Target, a spermine/spermidine acetyltransferase from Cyanobacteriota: MTLKIRPALANDIPLIDAYIRKKSEFDRAVGAYQGVLGVTPDKLQQTLFGAVPFAYVLFSELNDSPVGFALYGFRYSSFAGQPSIWLDDLYIDEMQRSQGAGAALMHHLAQIAQEYNCTHLAWTADARNIRGLQFYDRISATVTEQRGTRCFLSWAPKVGDRAKSHN

Starting design, a 76-residue minibinder: RVIEFLLSLVARLPGDFRVILEFPDGTTKTFNFTSTGDRIDLVFEVRNADGSLVLRIDFARREGEKTWASRTRRFN

A model of the two together, with the target as the first chain:
């Protein structure tokens, strides 16, 4: 069994579009999303694979089959002089949950954060998404604020830690 | 941290297991878990974009033990 985390390429736009739609349907079912999707393949080409990418995508694959994705970008703190990662989407296909694909995506993002000297990763999750919040608790992410049903999370792991190779 | 998490992942899955992390700069980190009898082996490798090996760490333990034995090898 092989679990792979890889960057998306422009040829993956149909898969990116499909995962964004799956994520939006999950959020709608939980009550976190009520809008109409504005995303199109042409927008994805221009905004993710243009001269200045505004966000990046990772896939998780199990035995060469996609099982989930993460979409993230960078925020900048002028007072820290350092970026942070904003995680806009994290989604694992329902049948493949509890296989570690979500945790592998998060730890991969943490290593990217260390590569760029980010202060932390941040995202939001709906308080009604109990399984998602339990997952975030297991990786030691912290709820820093809650506004209604919206929880704000922060996670500052040490990634690229050479000591993990010794343990 | 990451090793401990990956070990907990392997404990939930039967048989041999491989994790591959591909990064945007083309570097890779691989974790190969194998089990033979009560012995569990983990090989961790870091490779450059060109495929050349940077770091290899071999971990081993017996099932039920709390600690891992390890050997580290670095490459230029």
């Amino acid at each position: 069994m092989t679990l792979k985390i890889r960057p998306a390429l422009a040829n993956d736009i149909p898969l990116i579009d499909a995962y964004i739609r799956k994520k939006s349907e999950f959020d709608r079912a939980v009550g976190a999303y009520q809008g109409v999707l504005g995303v199109t393949p042409d927008k994805l080409q221009q905004t993710l694979f243009g001269a200045v990418p505004f966000a990046y995508v990772l896939f998780s694959e199990l035995n060469d089959s996609p099982v989930g994705f993460a979409l993230y970008g960078f925020r900048y703190s002028s007072f820290a002089g350092q970026p942070s990662i904003w995680l806009d989407d994290l989604y694992i296909d329902e049948m493949q949950r509890s296989q570690g694909a979500g945790a592998a995506l998060m730890h991969h993002l943490a290593q990217i954060a260390q590569e760029y000297n980010c202060t932390h990763l941040a995202w939001t999750a709906d308080a009604r998404n109990i399984r998602g919040l339990q997952f975030y608790d297991r990786i030691s992410a912290t709820v820093t604020e809650q506004r209604g049903t919206r929880c704000f999370l922060s996670w500052a792991p040490k990634v690229g830690d050479r000591a993990k190779s010794h343990n | 941290r990451v090793i401990e998490f990956l070990l907990s992942l392997v404990a939930r899955l039967p048989g041999d297991f491989r994790v591959i992390l591909e990064f945007p700069d083309g570097t890779t980190k691989t974790f190969n878990f194998t089990s033979t009898g009560d012995r569990i082996d983990l090989v961790f490798e870091v490779r450059n974009a060109d495929g050349s090996l940077v770091l290899r760490i071999d971990f081993a333990r017996r099932e039920g033990e709390k600690t891992w034995a390890s050997r580290t090898r670095r490459f230029n």

The binder's first strand pairs with the target strand running from Met1 to Pro7, while its first helix lies against the target helix bearing Ala103, His107, His108 and Gln111. All structures here are modeled, and every statement about binding is a prediction drawn from them, not a measurement. Each step changes binder residues in the template, the best design so far.

## Step 1: Ile57 and Trp68

Neither Ile57, in the fourth strand, nor Trp68, in a loop, steadily touches the target. What happens with asparagine in place of Ile57 and serine in place of Trp68?

Result: Predicted binding is essentially unchanged, and the template stays. The new residues make no steady contact either, which probably explains the tolerance.

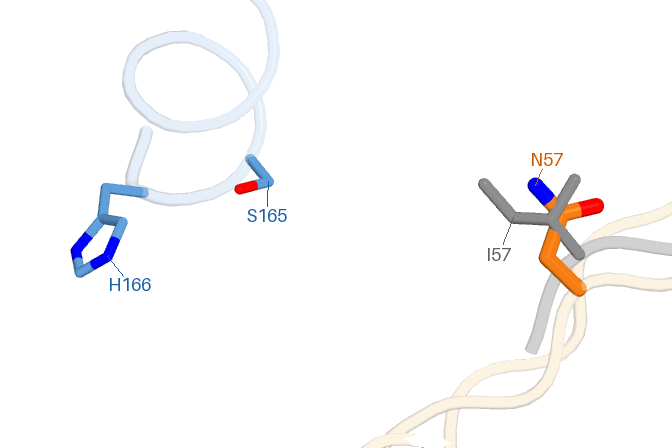
Asparagine (orange) in place of binder Ile57 (gray), with target Ser165 and His166 (blue). The close-ups each come from a single predicted structure, whose polar contacts are dashed; the text counts only contacts that most of the models share.

## Step 2: Phe23 and Phe59

Phe23, in the first strand, rests against target His108, Gln111 and Ile112; Phe59, in the fourth, has no steady partner. How does the design fare with lysine in place of Phe23 and aspartate in place of Phe59?

Result: Predicted affinity falls sharply, and the changes are dropped. The binder cannot be placed reliably. A charge may suit the ring's niche poorly, though this pair alone cannot assign blame.

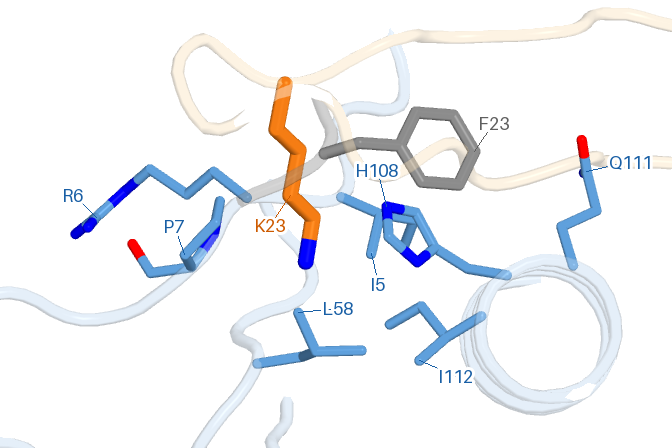
Lysine in place of Phe23, overlaid on the template's pose, with target His108, Gln111 and Ile112.

## Step 3: Arg18 and Arg73

Arg18, in the first strand, forms backbone hydrogen bonds with target Met1 and Leu3 and touches Thr2. What follows from glutamate in place of Arg18, with glutamine in place of Arg73, off the interface in the fifth strand?

Result: Predicted affinity holds level, so neither is kept. Glu18 retains those contacts and hydrogen-bonds to target Thr2, while the binder shifts and its Phe17 leaves target Leu3. Backbone pairing plausibly cares little about this charge.

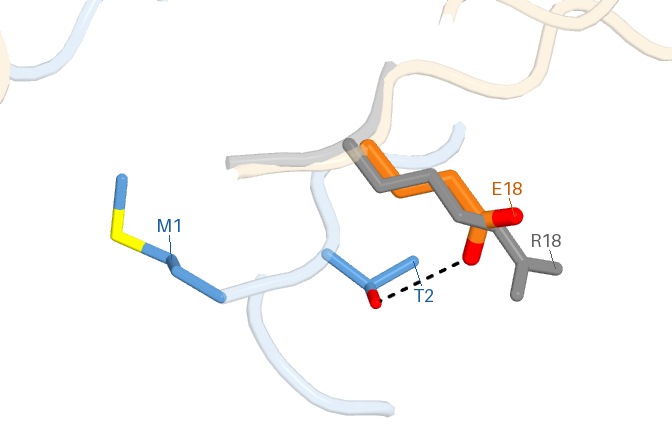
Glutamate in place of Arg18, with target Met1 and Thr2.

## Step 4: Ile3 and Ile20

Ile20, midway along the first strand, lies against target Thr2 and Lys4 and pairs its backbone with target Leu3 and Ile5. What about methionine in place of Ile20, with asparagine in place of Ile3, a helix residue without steady target contact?

Result: The pair is computed to be highly unfavorable and is discarded. No dependable pose emerges. Methionine may support the strand less well than β-branched isoleucine, or asparagine may unsettle the helix.

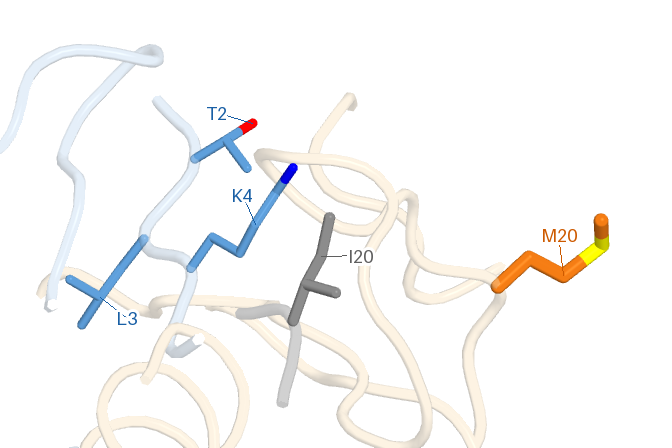
Methionine in place of Ile20, overlaid on the template's pose, with target Thr2, Leu3 and Lys4.

## Step 5: Phe23 and Phe59

Phe23 meets target His108, Gln111 and Ile112, while Phe59 sits outside the interface. What comes of glutamine in place of Phe23 and leucine in place of Phe59?

Result: Predicted binding is reduced, and the template stands. Gln23 only grazes target Pro7, His108 and Glu115, and binder Pro24 loses its contact with Pro7. Lost aromatic packing is the likeliest cause.

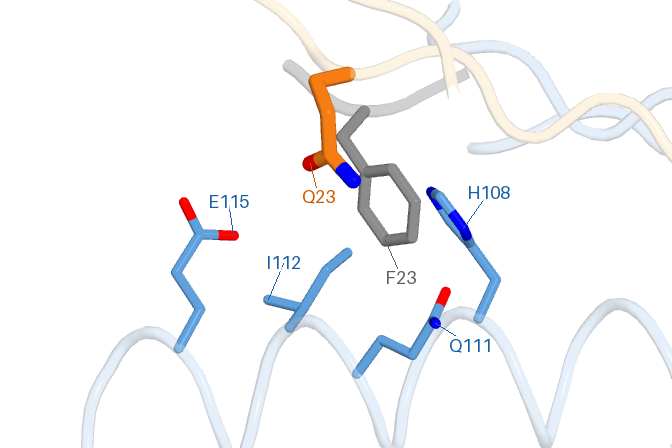
Glutamine in place of Phe23, with target His108, Gln111, Ile112 and Glu115.

## Step 6: Phe5 and Leu21

Phe5, in the helix, covers target Ala103 and His107; Leu21, in the first strand, contacts target Ile5 and His108. What does valine in place of each do?

Result: This variant is expected to be a much weaker binder and is set aside. Its position on the target is uncertain. Valine is hydrophobic but may be too short at either site.

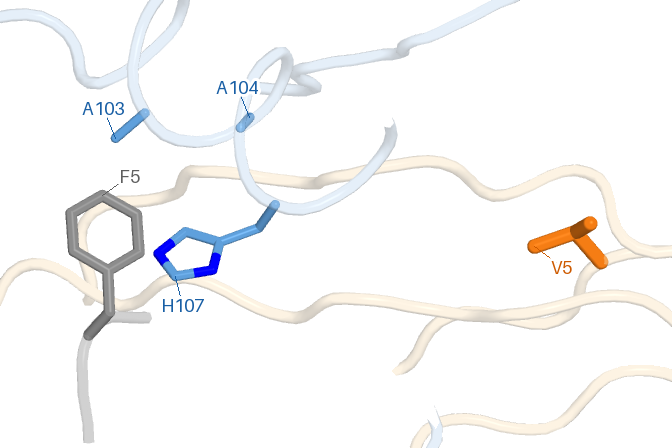
Valine in place of Phe5, overlaid on the template's pose, with target Ala103, Ala104 and His107.

## Step 7: Val2 and Pro24

Val2, in the helix, touches target His107, and Pro24, in a loop, touches target Pro7. What happens with leucine in place of Val2 and arginine in place of Pro24?

Result: Predicted affinity rises, and this becomes the template. In a shifted pose, Leu2 adds target Ala104 and Arg24 adds target Tyr56 to the old contacts. Longer reach may help at either position.

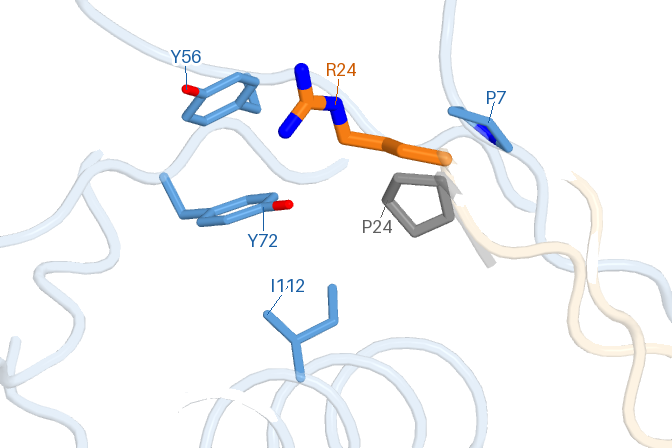
Arginine in place of Pro24, with target Pro7, Tyr56, Tyr72 and Ile112.

## Step 8: Phe17 and Phe59

Phe17, in the first strand, leans on target Met1; Phe59 still lacks a partner. What is the effect of methionine in place of Phe17 and threonine in place of Phe59?

Result: Predicted binding is about the same, and neither is adopted. Met17 touches target Met1 and Leu3, apparently an adequate hydrophobic substitute, while Thr59 makes no lasting contact.

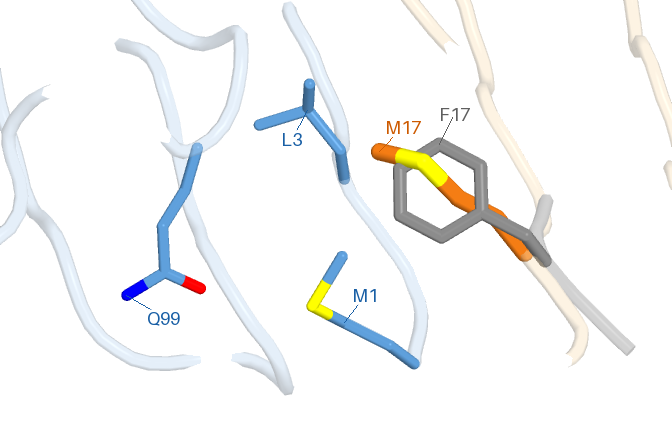
Methionine in place of Phe17, with target Met1, Leu3 and Gln99.

## Step 9: Ile3 and Phe59

Neither residue steadily engages the target. What about valine in place of Ile3 and aspartate in place of Phe59?

Result: The pair is computed to be neutral, so the template stays. Target Arg162 forms a salt bridge with Asp59, meets binder Ile57 and brushes Val3, without evident benefit. Tolerance of Asp59 here points to Lys23 as the problem in step 2.

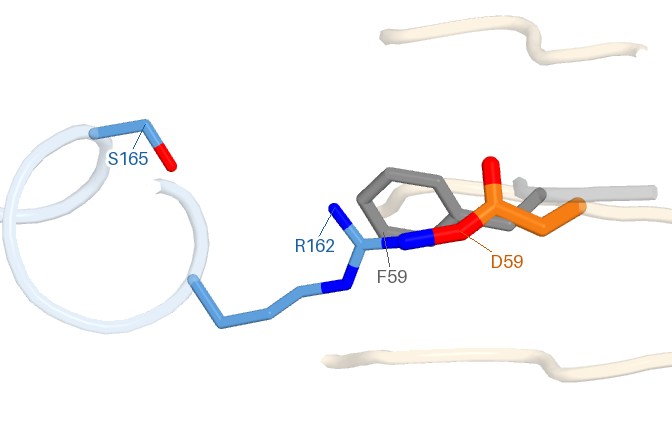
Aspartate in place of Phe59, with target Arg162 and Ser165.

## Step 10: Ile20 and Phe59

Ile20 lies along target Thr2 to Ile5, whereas Phe59 is off the interface. How does the design respond to serine in place of Ile20 and valine in place of Phe59?

Result: Predicted binding is greatly reduced, and both are rejected. No trustworthy placement is found. Since position 59 accepts other residues, the likelier cause is losing isoleucine's bulk and strand preference.

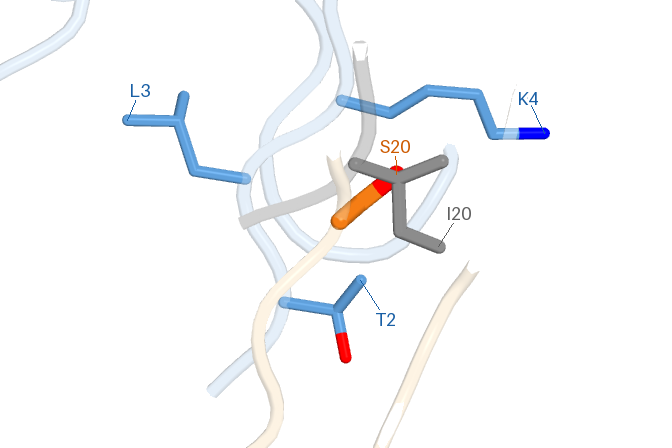
Serine in place of Ile20, overlaid on the template's pose, with target Thr2, Leu3 and Lys4.

## Step 11: Ser35 and Leu42

These residues, in the second and third strands, have no steady target contact. What follows from arginine in place of Ser35 and alanine in place of Leu42?

Result: Predicted binding is greatly improved, and both are carried forward. Neither new residue engages the target, but the binder shifts: Phe5 gains target Ala104, Leu2 leaves target His107, and Asp25 no longer sits near the like-charged target Glu115. The effect may be indirect; the contacts do not explain its size.

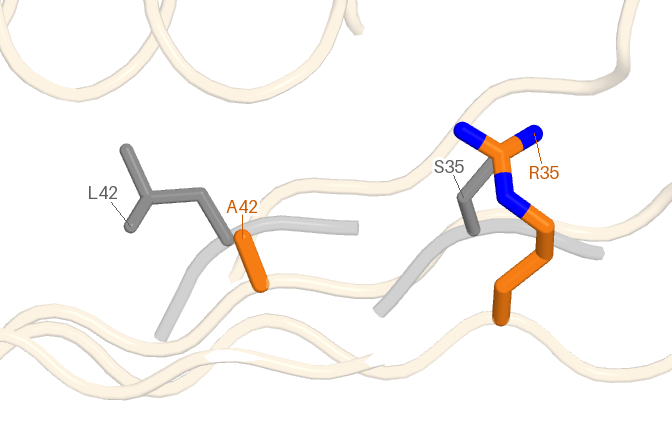
Arginine in place of Ser35 and alanine in place of Leu42, with no target residue near enough to draw.

## Step 12: Phe5 and Arg12

In the helix, Phe5 now covers target Ala103, Ala104 and His107, and Arg12 grazes target Ser98. What comes of threonine in place of Phe5 and serine in place of Arg12?

Result: Predicted affinity falls steeply, and the template is retained. Neither new residue holds a contact, and the pose moves, bringing Leu2 onto target Ala110 and Pro157 and binder Leu6 onto target His107. Together with step 6, this suggests the small alanines leave room that a large ring fills well.

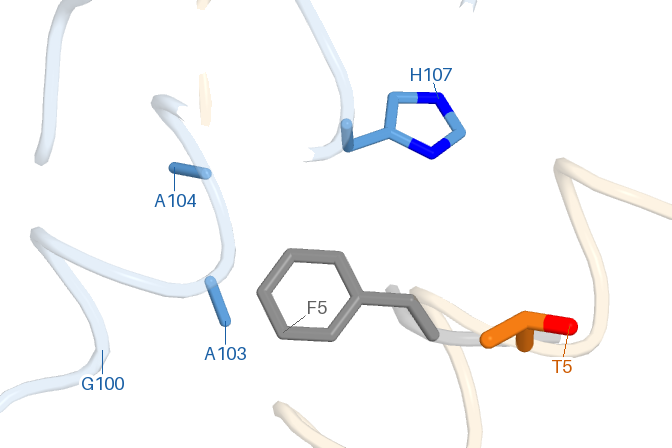
Threonine in place of Phe5, with target Gly100, Ala103, Ala104 and His107.

## Step 13: Arg1 and Thr36

The terminal Arg1 brushes target His107 and Lys164; Thr36, in the second strand, has no steady partner. What happens with aspartate in place of Arg1 and glutamate in place of Thr36?

Result: Predicted affinity hardly moves, and neither is kept. Asp1 skims target His107 and Glu36 stays unengaged, so charge seems to matter little here.

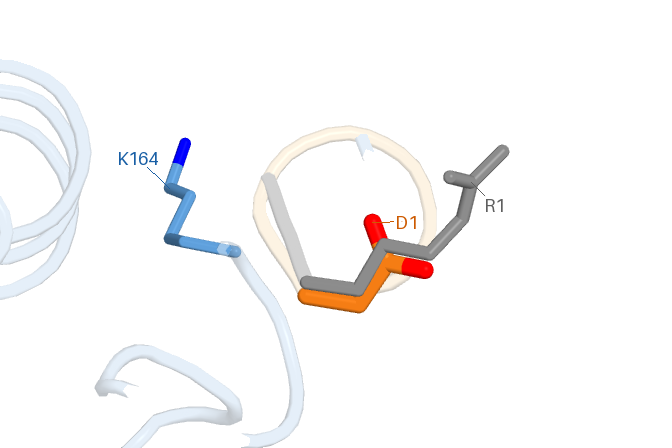
Aspartate in place of Arg1, with target Lys164.

## Step 14: Arg1 and Glu22

Glu22, in the first strand, forms a salt bridge with target Lys4, touches target Arg6, and hydrogen-bonds through its backbone to target Ile5 and His108. What about glutamine in place of Glu22, with serine in place of the loosely engaged Arg1?

Result: Predicted binding is effectively unchanged, as is the template. Gln22 loses its contact with Lys4 but keeps the others and adds target Pro7, suggesting the salt bridge is dispensable. Ser1 grazes target His107 and Asn167.

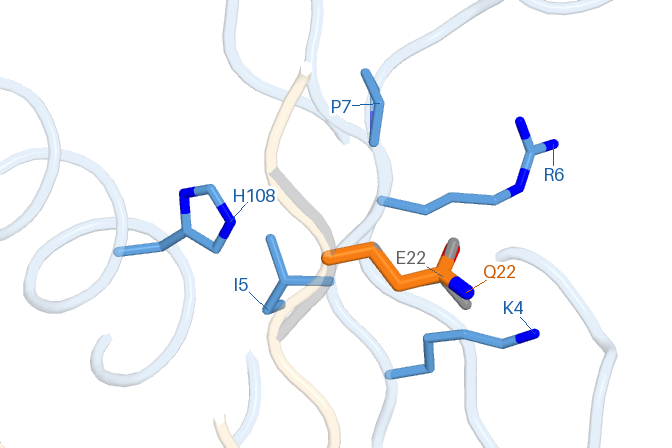
Glutamine in place of Glu22, with target Lys4, Ile5, Arg6, Pro7 and His108.

## Step 15: Arg1 and Phe33

Arg1 lightly touches target His107 and Lys164, while Phe33, in the second strand, is off the interface. What is the effect of serine in place of Arg1 and valine in place of Phe33?

Result: The variant is expected to be a stronger binder and becomes the template. Ser1 skims target His107, Val33 has no steady partner, and binder Asp16 loses a backbone hydrogen bond to target Met1. These contacts leave the gain unexplained.

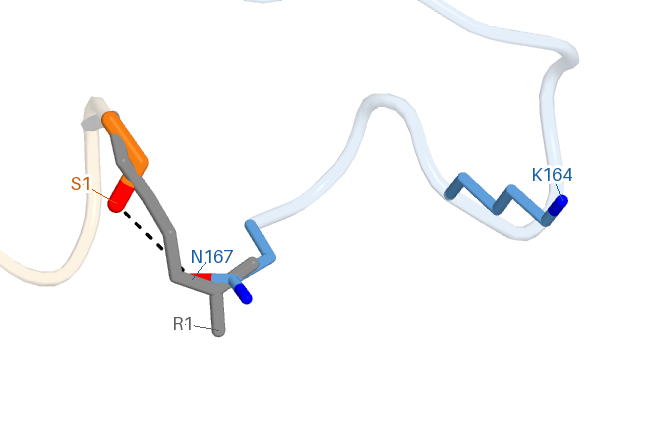
Serine in place of Arg1, with target Lys164 and Asn167.

## Step 16: Leu2 and Phe17

Leu2 now rests on target Gln111, and Phe17 on target Met1. How does the design fare with serine in place of Leu2 and leucine in place of Phe17?

Result: The pair is computed to be unfavorable and is dropped. Ser2 hydrogen-bonds to target His107 and Gln111, and Leu17 still meets Met1; binder Val19 loses target Leu3, though Asp16 and Arg18 gain contacts on that target strand. The new interactions may not repay the lost hydrophobic packing.

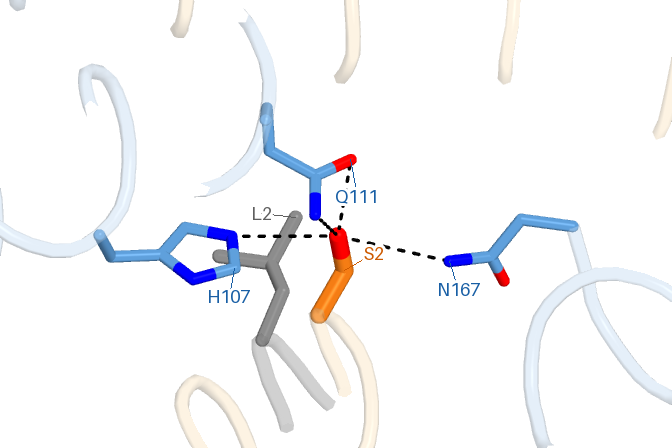
Serine in place of Leu2, with target His107, Gln111 and Asn167.

## Step 17: Leu13 and Glu22

Leu13, in a loop, contacts target Met1 and Gln99, and Glu22 still bridges to target Lys4. What follows from phenylalanine in place of Leu13 and arginine in place of Glu22?

Result: Predicted affinity stays about level, and neither is adopted. Phe13 keeps only Met1. Arg22 loses the bridge but touches target Arg6 and Pro7 and retains the backbone bonds, which probably matter more than charge.

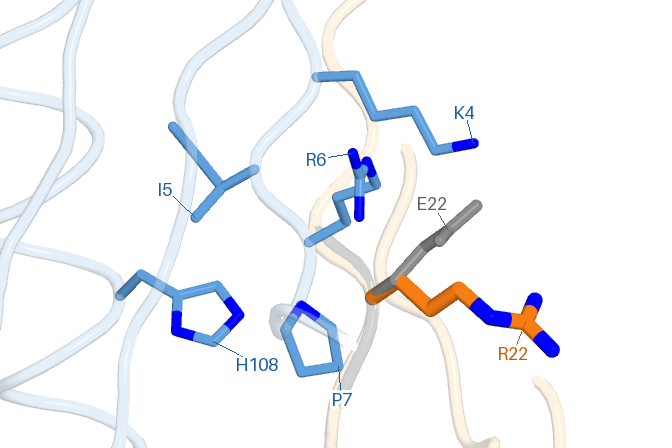
Arginine in place of Glu22, with target Lys4, Ile5, Arg6, Pro7 and His108.

## What the predictions favor

The best design comes from step 15, carries Ser1, Leu2, Arg24, Val33, Arg35 and Ala42, and is predicted to bind far better than the start: SLIEFLLSLVARLPGDFRVILEFRDGTTKTFNVTRTGDRIDAVFEVRNADGSLVLRIDFARREGEKTWASRTRRFN

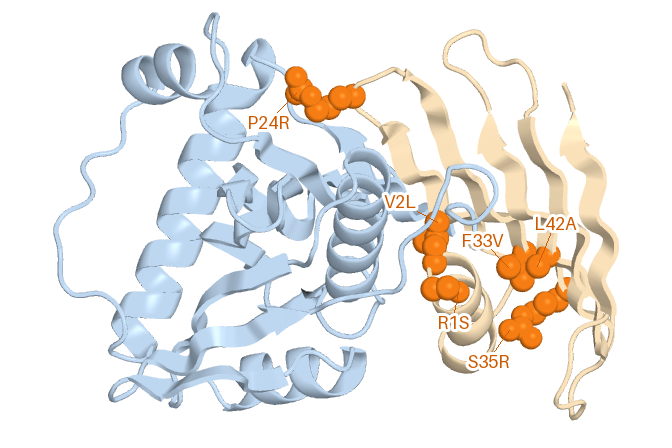
The final complex, with the target pale blue, the binder pale orange and side chains that differ from the start as orange spheres.

The predictions favor a binder strand whose backbone pairs with target Met1, Leu3 and Ile5 through positions 18, 20 and 22. Charge appears flexible at 18 and 22, while 20 seems to prefer bulky, β-branched isoleucine. Against the target helix, they favor large hydrophobic side chains: Phe5, Leu21 and Phe23. Leu2 and Arg24 are favored together at the rim, and Arg35 with Ala42 shows that changes outside the interface can also raise predicted affinity.

Because the changes come in pairs, these assignments are inferences. They argue against small or polar residues at binder positions 2 and 5, lysine or glutamine at 23, methionine or serine at 20, and trading hydrophobic packing for hydrogen bonds.